# Fitting a nanobody to a mixed hydrophobic and acidic surface

The chemical problem at this site was to cover hydrophobic side chains on the target's loops while accommodating glutamates on the helical stretch beside them. Burying the former is usually favorable, whereas burying a carboxylate without a polar partner is costly. The target was PRTRC system protein C from Azohydromonas, possibly one domain of it, and the binder was a 125-residue nanobody.

Target sequence: MAIEVKPIQRRFFYNGVQLADFPGLDAKGVRDMHAEEISELASAEVVYGEITDGVQEITFRRAVETKG

Starting nanobody: QVQLVESGGGLVQAGGSLRLACIASGRTSRLALVAWFRQAPGKEREFVAAIGWAIGDTYYGESVKGRFTISRDNAKNTVYLQMNRLKPEDTAVYFCAAQRGGYLRPDDEGLYKFWGQGTQVTVSS

In silico complex, binder last:
């Protein structure tokens, strides 16, 4: 009898729309892969969500330049 | 920088089966989705199926669900479409397409940057 082990899955989002995962890359690497198609992601903030039902939602947020 | 070559098309009787292959070459490590689309004469191009290059998640159009199976062999950089219980309505040119990054909308043909030349599938009654 085999024991099935489910790894934690990642889902990436920008503006509420899911983006593809690239296993083997950290979240910044995934962001950089998508930046080829969505150029504003190159400097996006990475926001790590909670793990729910074995899935972690990771959101990219557009960087906002702030002068204090 | 990614090339896609389809094979396996041909003439088959209704109820029969065909297996299409899409061989990817070039910088394939950055692919996100590979998909099959089809276009019959006088009709709009229709989404058939897609598979995640790295993870292997699958997506199917409603007209082929349960009859077609998409799969991958990453050691050969190849995506397969197994088409069973073929109907005359499945007659079309089948195109392999790929996208590297961007939004995960498997059926949005506008997001696929790389396209093969297509392979004809003809299902006779």
């Amino acid at each position: 009898m085999a024991i099935e082990v489910k790894p934690i899955q990642r889902r990436f989002f920008y503006n509420g729309v899911q983006l593809a995962d690239f296993p083997g890359l950290d979240a910044k690497g995934v962001r950089d892969m998508h930046a080829e198609e969505i150029s504003e992601l190159a400097s996006a903030e990475v926001v790590y969500g909670e793990i729910t039902d074995g899935v972690q939602e990771i959101t990219f947020r557009r960087a906002v330049e702030t002068k204090g | 920088q990614v090339q896609l070559v389809e094979s396996g098309g041909g003439l088959v009787q209704a109820g029969g089966s065909l297996r299409l292959a899409c061989i990817a070459s070039g910088r394939t490590s950055r692919l996100a989705l590979v998909a099959w689309f089809r276009q019959a004469p006088g009709k709009e191009r229709e989404f058939v199926a897609a598979i995640g290059w790295a993870i292997g998640d699958t997506y199917y159009g409603e007209s082929v669900k349960g009859r077609f199976t998409i799969s991958r062999d990453n050691a050969k950089n190849t995506v397969y479409l197994q088409m069973n219980r073929l109907k005359p309505e499945d007659t079309a040119v089948y195109f392999c397409a790929a996208q590297r990054g961007g939004y995960l909308r498997p059926d949005d043909e506008g997001l696929y940057k790389f396209w093969g030349q297509g392979t004809q599938v003809t299902v006779s009654s």

All structures and outcomes here came from prediction, and none was checked by experiment. Residues are numbered sequentially along each chain, without an antibody numbering scheme.

In the starting model, the binder's CDR3 lay against the target's Tyr14, Val17, Gln18 and Leu19 and reached His34, Glu36 and Ile38. CDR1 met Phe22, Met33 and Glu36, while CDR2 covered Asp21 and Pro23. Each variant was made from the current lead and compared with it. All changes were in the binder.

## Gly52Leu

Gly52, in CDR2, had no persistent contact with the target. The leucine variant was expected to be a stronger binder and became the current lead. Leu52 only grazed the target's Ala20, and the binder's Ile55 lost its contact with Asp21. With so little new packing, the gain may have come from stiffening the loop.

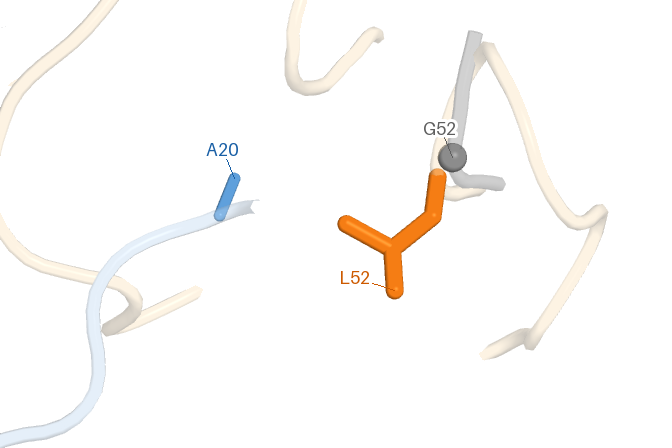
Gly52Leu beside the target's Ala20, with the old side chain gray, the new one orange and target residues blue. Here and below, any dashes link polar atoms that lie close in one sampled model; the text follows the consensus of the predictions, so the two can differ.

## Arg30Lys and Gly102Val

Arg30 in CDR1 rested on the target's Met33, and Gly102 in CDR3 hydrogen-bonded to His34 through its backbone. Together the changes were predicted to be strongly deleterious. No reliable binding pose emerged. A branched side chain might have crowded the close approach to His34, but the lysine could also have contributed.

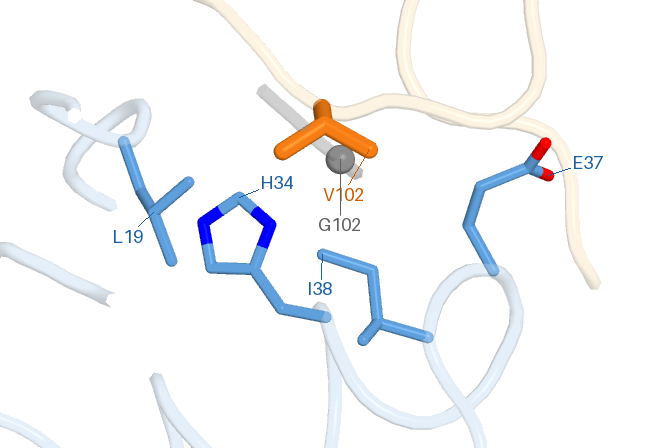
Gly102Val with the target's Leu19, His34, Glu37 and Ile38.

## Gln99Val

Gln99, in CDR3, lacked a consistent partner on the target. With valine, the modelled interaction got stronger, and the change was kept. Val99 packed against the target's Glu37, plausibly using the hydrocarbon part of that side chain, and the binder's Arg30 gained contact with Leu25.

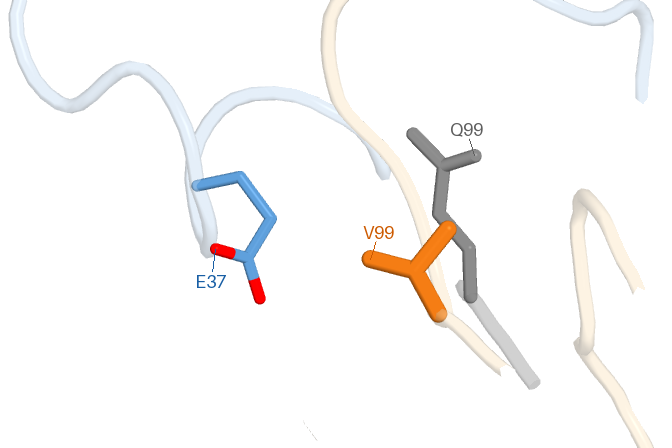
Gln99Val next to the target's Glu37.

## Tyr103Met

Tyr103 in CDR3 lay against the target's Tyr14, Val17, Leu19 and Ile38. Methionine was expected to give a weaker binder, so tyrosine stayed. Met103 lost Leu19 while keeping the others, suggesting that a slim, flexible chain filled this hydrophobic patch less well.

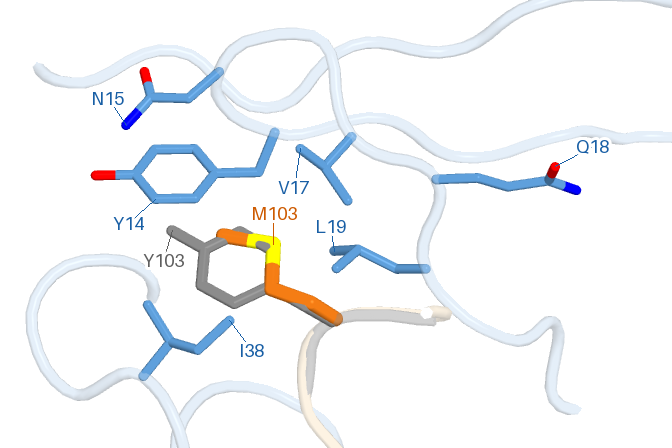
Tyr103Met among the target's Tyr14, Val17, Leu19 and Ile38.

## Leu52Tyr and Gly102Phe

Leu52 brushed the target's Ala20, while Gly102 made its backbone bond to His34. The modelled interaction became much weaker, and the pair was dropped. The variant could not be placed with confidence. Either ring might have been too bulky, although replacing Gly102 was common to this variant and the earlier one that lost its pose.

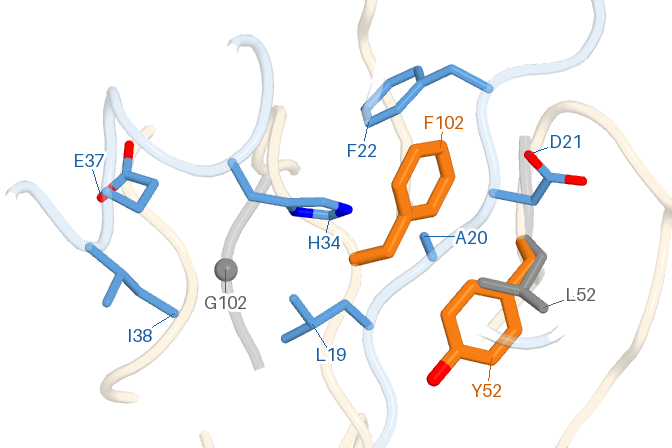
Gly102Phe and Leu52Tyr laid onto the earlier design's pose, near the target's Ala20, Phe22, His34 and Glu37.

## Asp57Glu and Asp108Asn

Neither Asp57 in CDR2 nor Asp108 in CDR3 touched the target consistently. The pair was predicted to be beneficial and joined the current lead. The new residues made no lasting contacts either. Removing a negative charge might suit an acidic site, but the changes were never separated.

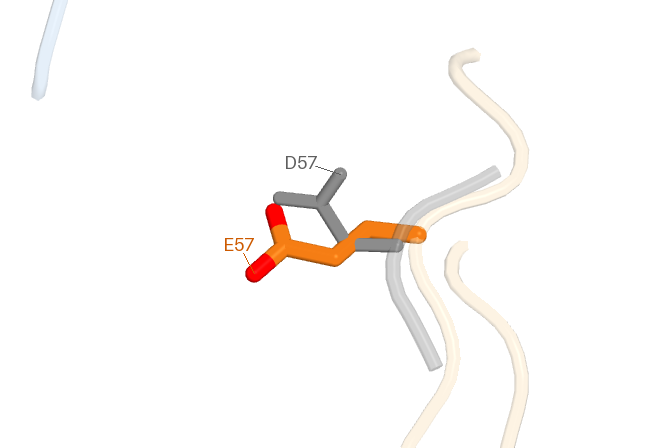
Asp57Glu, with no target residue close enough to draw.

## Thr28Gly

Thr28, in CDR1, had no regular contact with the target. The glycine variant was expected to be a weaker binder and was set aside. Gly28 also stayed clear of the target, so a floppier loop was only a possible explanation.

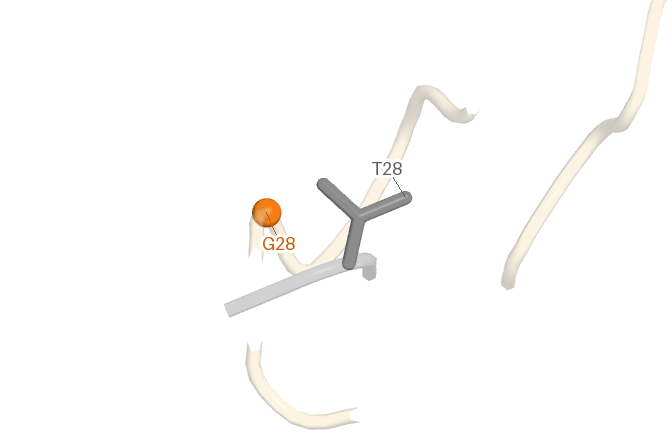
Thr28Gly, with no target residue within drawing range.

## Arg100Thr and Gly102Ile

In CDR3, Arg100 formed a salt bridge with the target's Glu36, and Gly102 bonded to His34. This combination was predicted to be highly deleterious and was discarded. It yielded no dependable pose. Threonine removed a complementary charge and isoleucine added bulk, and their effects could not be told apart.

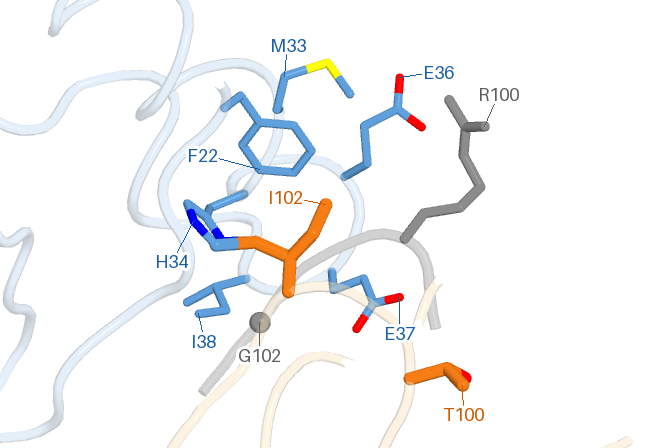
Gly102Ile and Arg100Thr near the target's Met33, His34, Glu36 and Glu37.

## Leu31Met and Gly102Leu

Leu31 in CDR1 made glancing contact with the target's Phe22, and Gly102 held its bond to His34. The variant was expected to be a far weaker binder, leaving the current lead unchanged. Its placement was again uncertain. Suspicion of position 102 grew, though a second change had accompanied it every time.

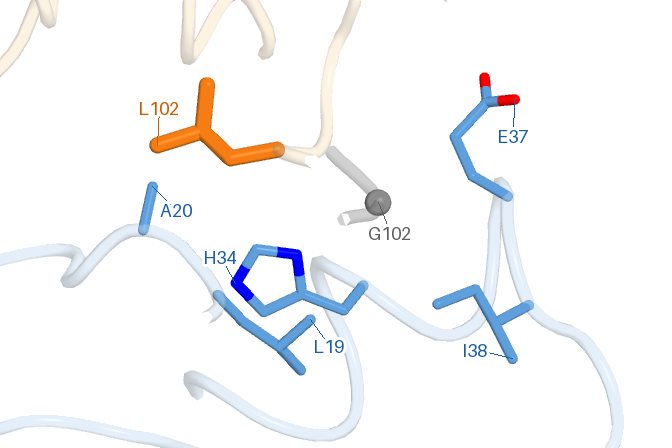
Gly102Leu laid onto the earlier design's pose, beside the target's Leu19, Ala20, His34, Glu37 and Ile38.

## Ser29Leu

Ser29, in CDR1, had no stable target contact. Leucine strengthened the modelled interaction and was carried forward. Leu29 found no partner on the target, and the binder's Ile55 lost its packing on Pro23, so the contacts did not explain the gain.

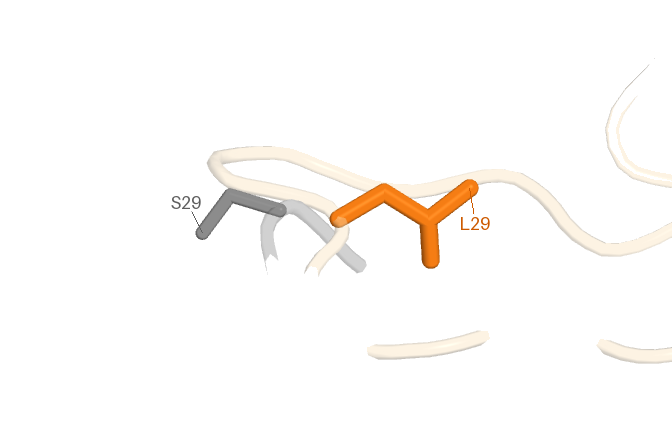
Ser29Leu, with no target residue near enough to show.

## Leu111Arg

Leu111, in CDR3, did not steadily engage the target. Arginine was predicted to be deleterious and was not kept. Arg111 made no lasting contact, although the binder's Tyr103 gained a hydrogen bond to the target's Asn15. Leucine may have helped support the loop, and extra positive charge was evidently not enough by itself.

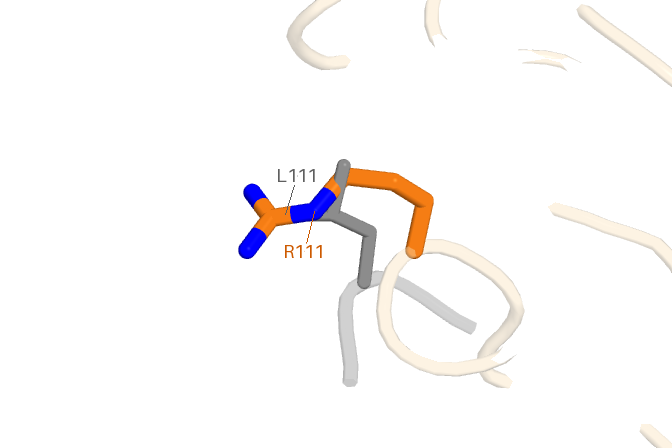
Leu111Arg, with no target residue close enough to appear.

## Leu52Tyr and Gly101Ser

Leu52 lightly touched the target's Ala20, and Gly101 in CDR3 skimmed His34 and Glu37. The modelled interaction got much weaker, and both changes were dropped.

Yet new contacts appeared. Tyr52 packed on Ala20 and hydrogen-bonded to the Asp21 backbone, while Ser101 packed on Phe22 and His34 and bonded to the Met33 backbone. The binder's Ala54 reached Asp21, and Gly102 made a backbone bond with Ala20. However, Val99 lost Glu37 and Tyr103 lost Tyr14, suggesting that one or both changes had shifted CDR3 into a poorer fit.

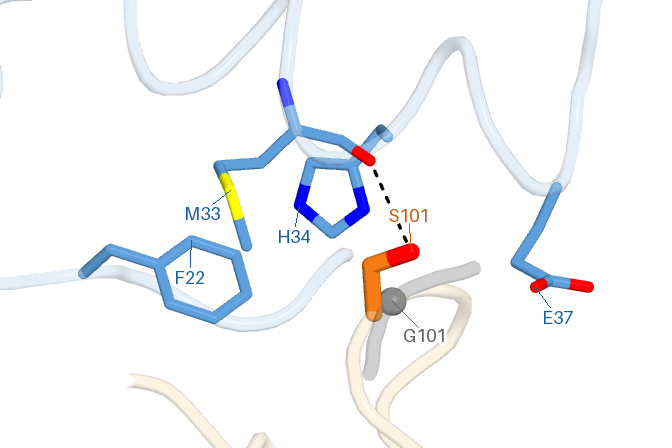
Gly101Ser with the target's Phe22, Met33, His34 and Glu37.

## Gly102Ile

Here Gly102, with its backbone bond to the target's His34, was changed alone. Isoleucine was predicted to be severely deleterious, and glycine remained. No trustworthy pose was found, so this change was sufficient to disrupt the model. The position probably lacked room for a bulky side chain or required a backbone conformation favoring glycine, which would also fit the valine, phenylalanine and leucine variants.

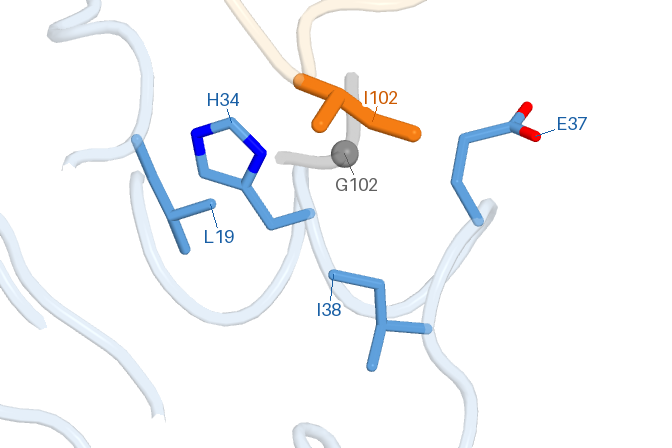
Gly102Ile beside the target's Leu19, His34, Glu37 and Ile38.

## Tyr103Phe

Tyr103 still packed on the target's Tyr14, Val17, Leu19 and Ile38. Without its hydroxyl, the nanobody was expected to be a weaker binder, and the current lead stood. Phe103 kept the same partners, so the contacts did not account for the loss. The hydroxyl may have suited the polar edge of the patch.

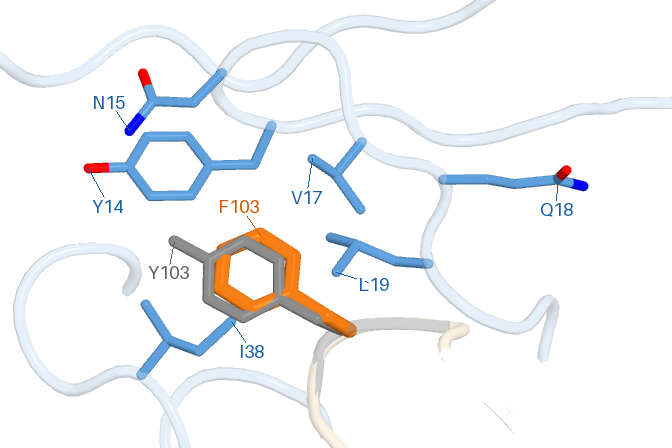
Tyr103Phe against the target's Tyr14, Val17, Leu19 and Ile38.

## Tyr103Met

Methionine was tried in the updated lead, replacing the tyrosine that covered the target's Tyr14, Val17, Leu19 and Ile38. The modelled interaction weakened as before, and tyrosine was retained. Leu19 contact was again lost. Taken with phenylalanine, this suggested that hydrophobicity alone could not match tyrosine's combination of ring and hydroxyl.

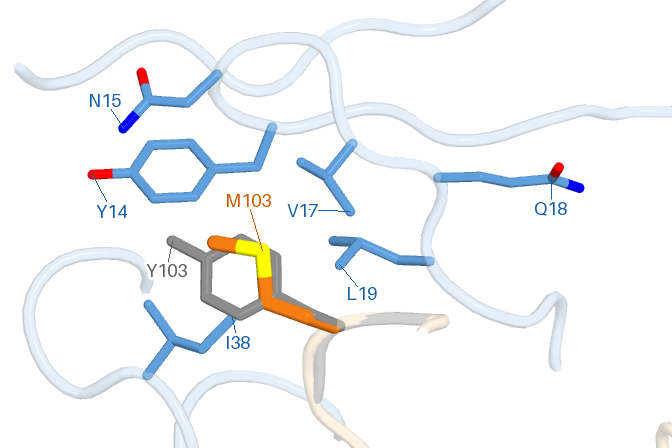
Tyr103Met with the target's Tyr14, Val17, Leu19 and Ile38.

## Ala54Phe

Ala54, in CDR2, packed on the target's Pro23. Phenylalanine was predicted to be beneficial and entered the current lead. Phe54 covered both Phe22 and Pro23, probably because an aromatic ring packs well against other rings. The binder's Ile55 regained Asp21 and Pro23, and Arg100 added packing on Glu36.

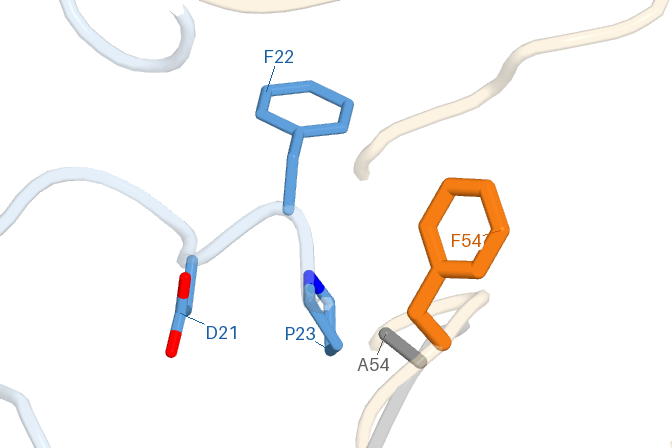
Ala54Phe beside the target's Asp21, Phe22 and Pro23.

## The resulting design

The best design carried Ser29Leu, Gly52Leu, Ala54Phe, Asp57Glu, Gln99Val and Asp108Asn. It was expected to be a much stronger binder than the starting nanobody, although its modelled interface was only moderately confident.

Final nanobody: QVQLVESGGGLVQAGGSLRLACIASGRTLRLALVAWFRQAPGKEREFVAAILWFIGETYYGESVKGRFTISRDNAKNTVYLQMNRLKPEDTAVYFCAAVRGGYLRPDNEGLYKFWGQGTQVTVSS

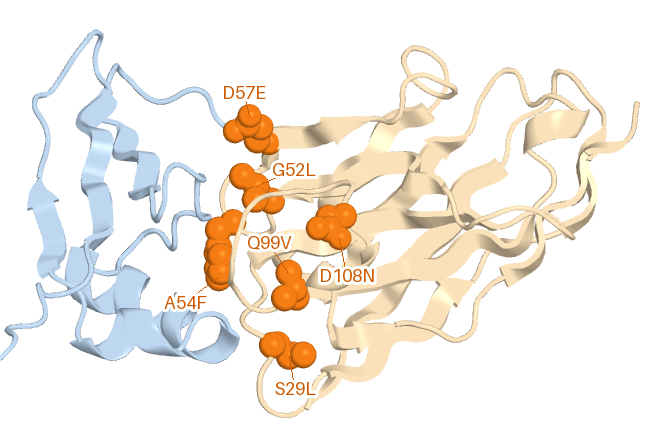
The whole final complex, with the target pale blue, the binder pale orange and side chains differing from the start as orange spheres.

## What this target wants from a binder

On the target's loops, the predictions favored aromatic cover: tyrosine at binder position 103 against Tyr14, Val17 and Ile38, and phenylalanine at 54 against Phe22 and Pro23. The binder's Arg30, Ala32, Ile55 and Arg105 supplied further packing, and Leu104 paired its backbone with that of the target's Gln18.

On the helical side, they favored glycine at 102, bonded through its backbone to the target's His34, and a compact valine at 99 against Glu37. In the final model, the binder's Arg100 and Lys113 formed salt bridges with Glu36 and Glu37 respectively, though neither was tested alone. Leucines at 29 and 52 were also favored, despite little or no direct contact.

Above all, the predictions argued against bulk at 102. They also disfavored methionine or phenylalanine at 103, glycine at 28, arginine at 111, and tyrosine at 52 combined with serine at 101, whose new hydrogen bonds came with a loss of existing CDR3 packing.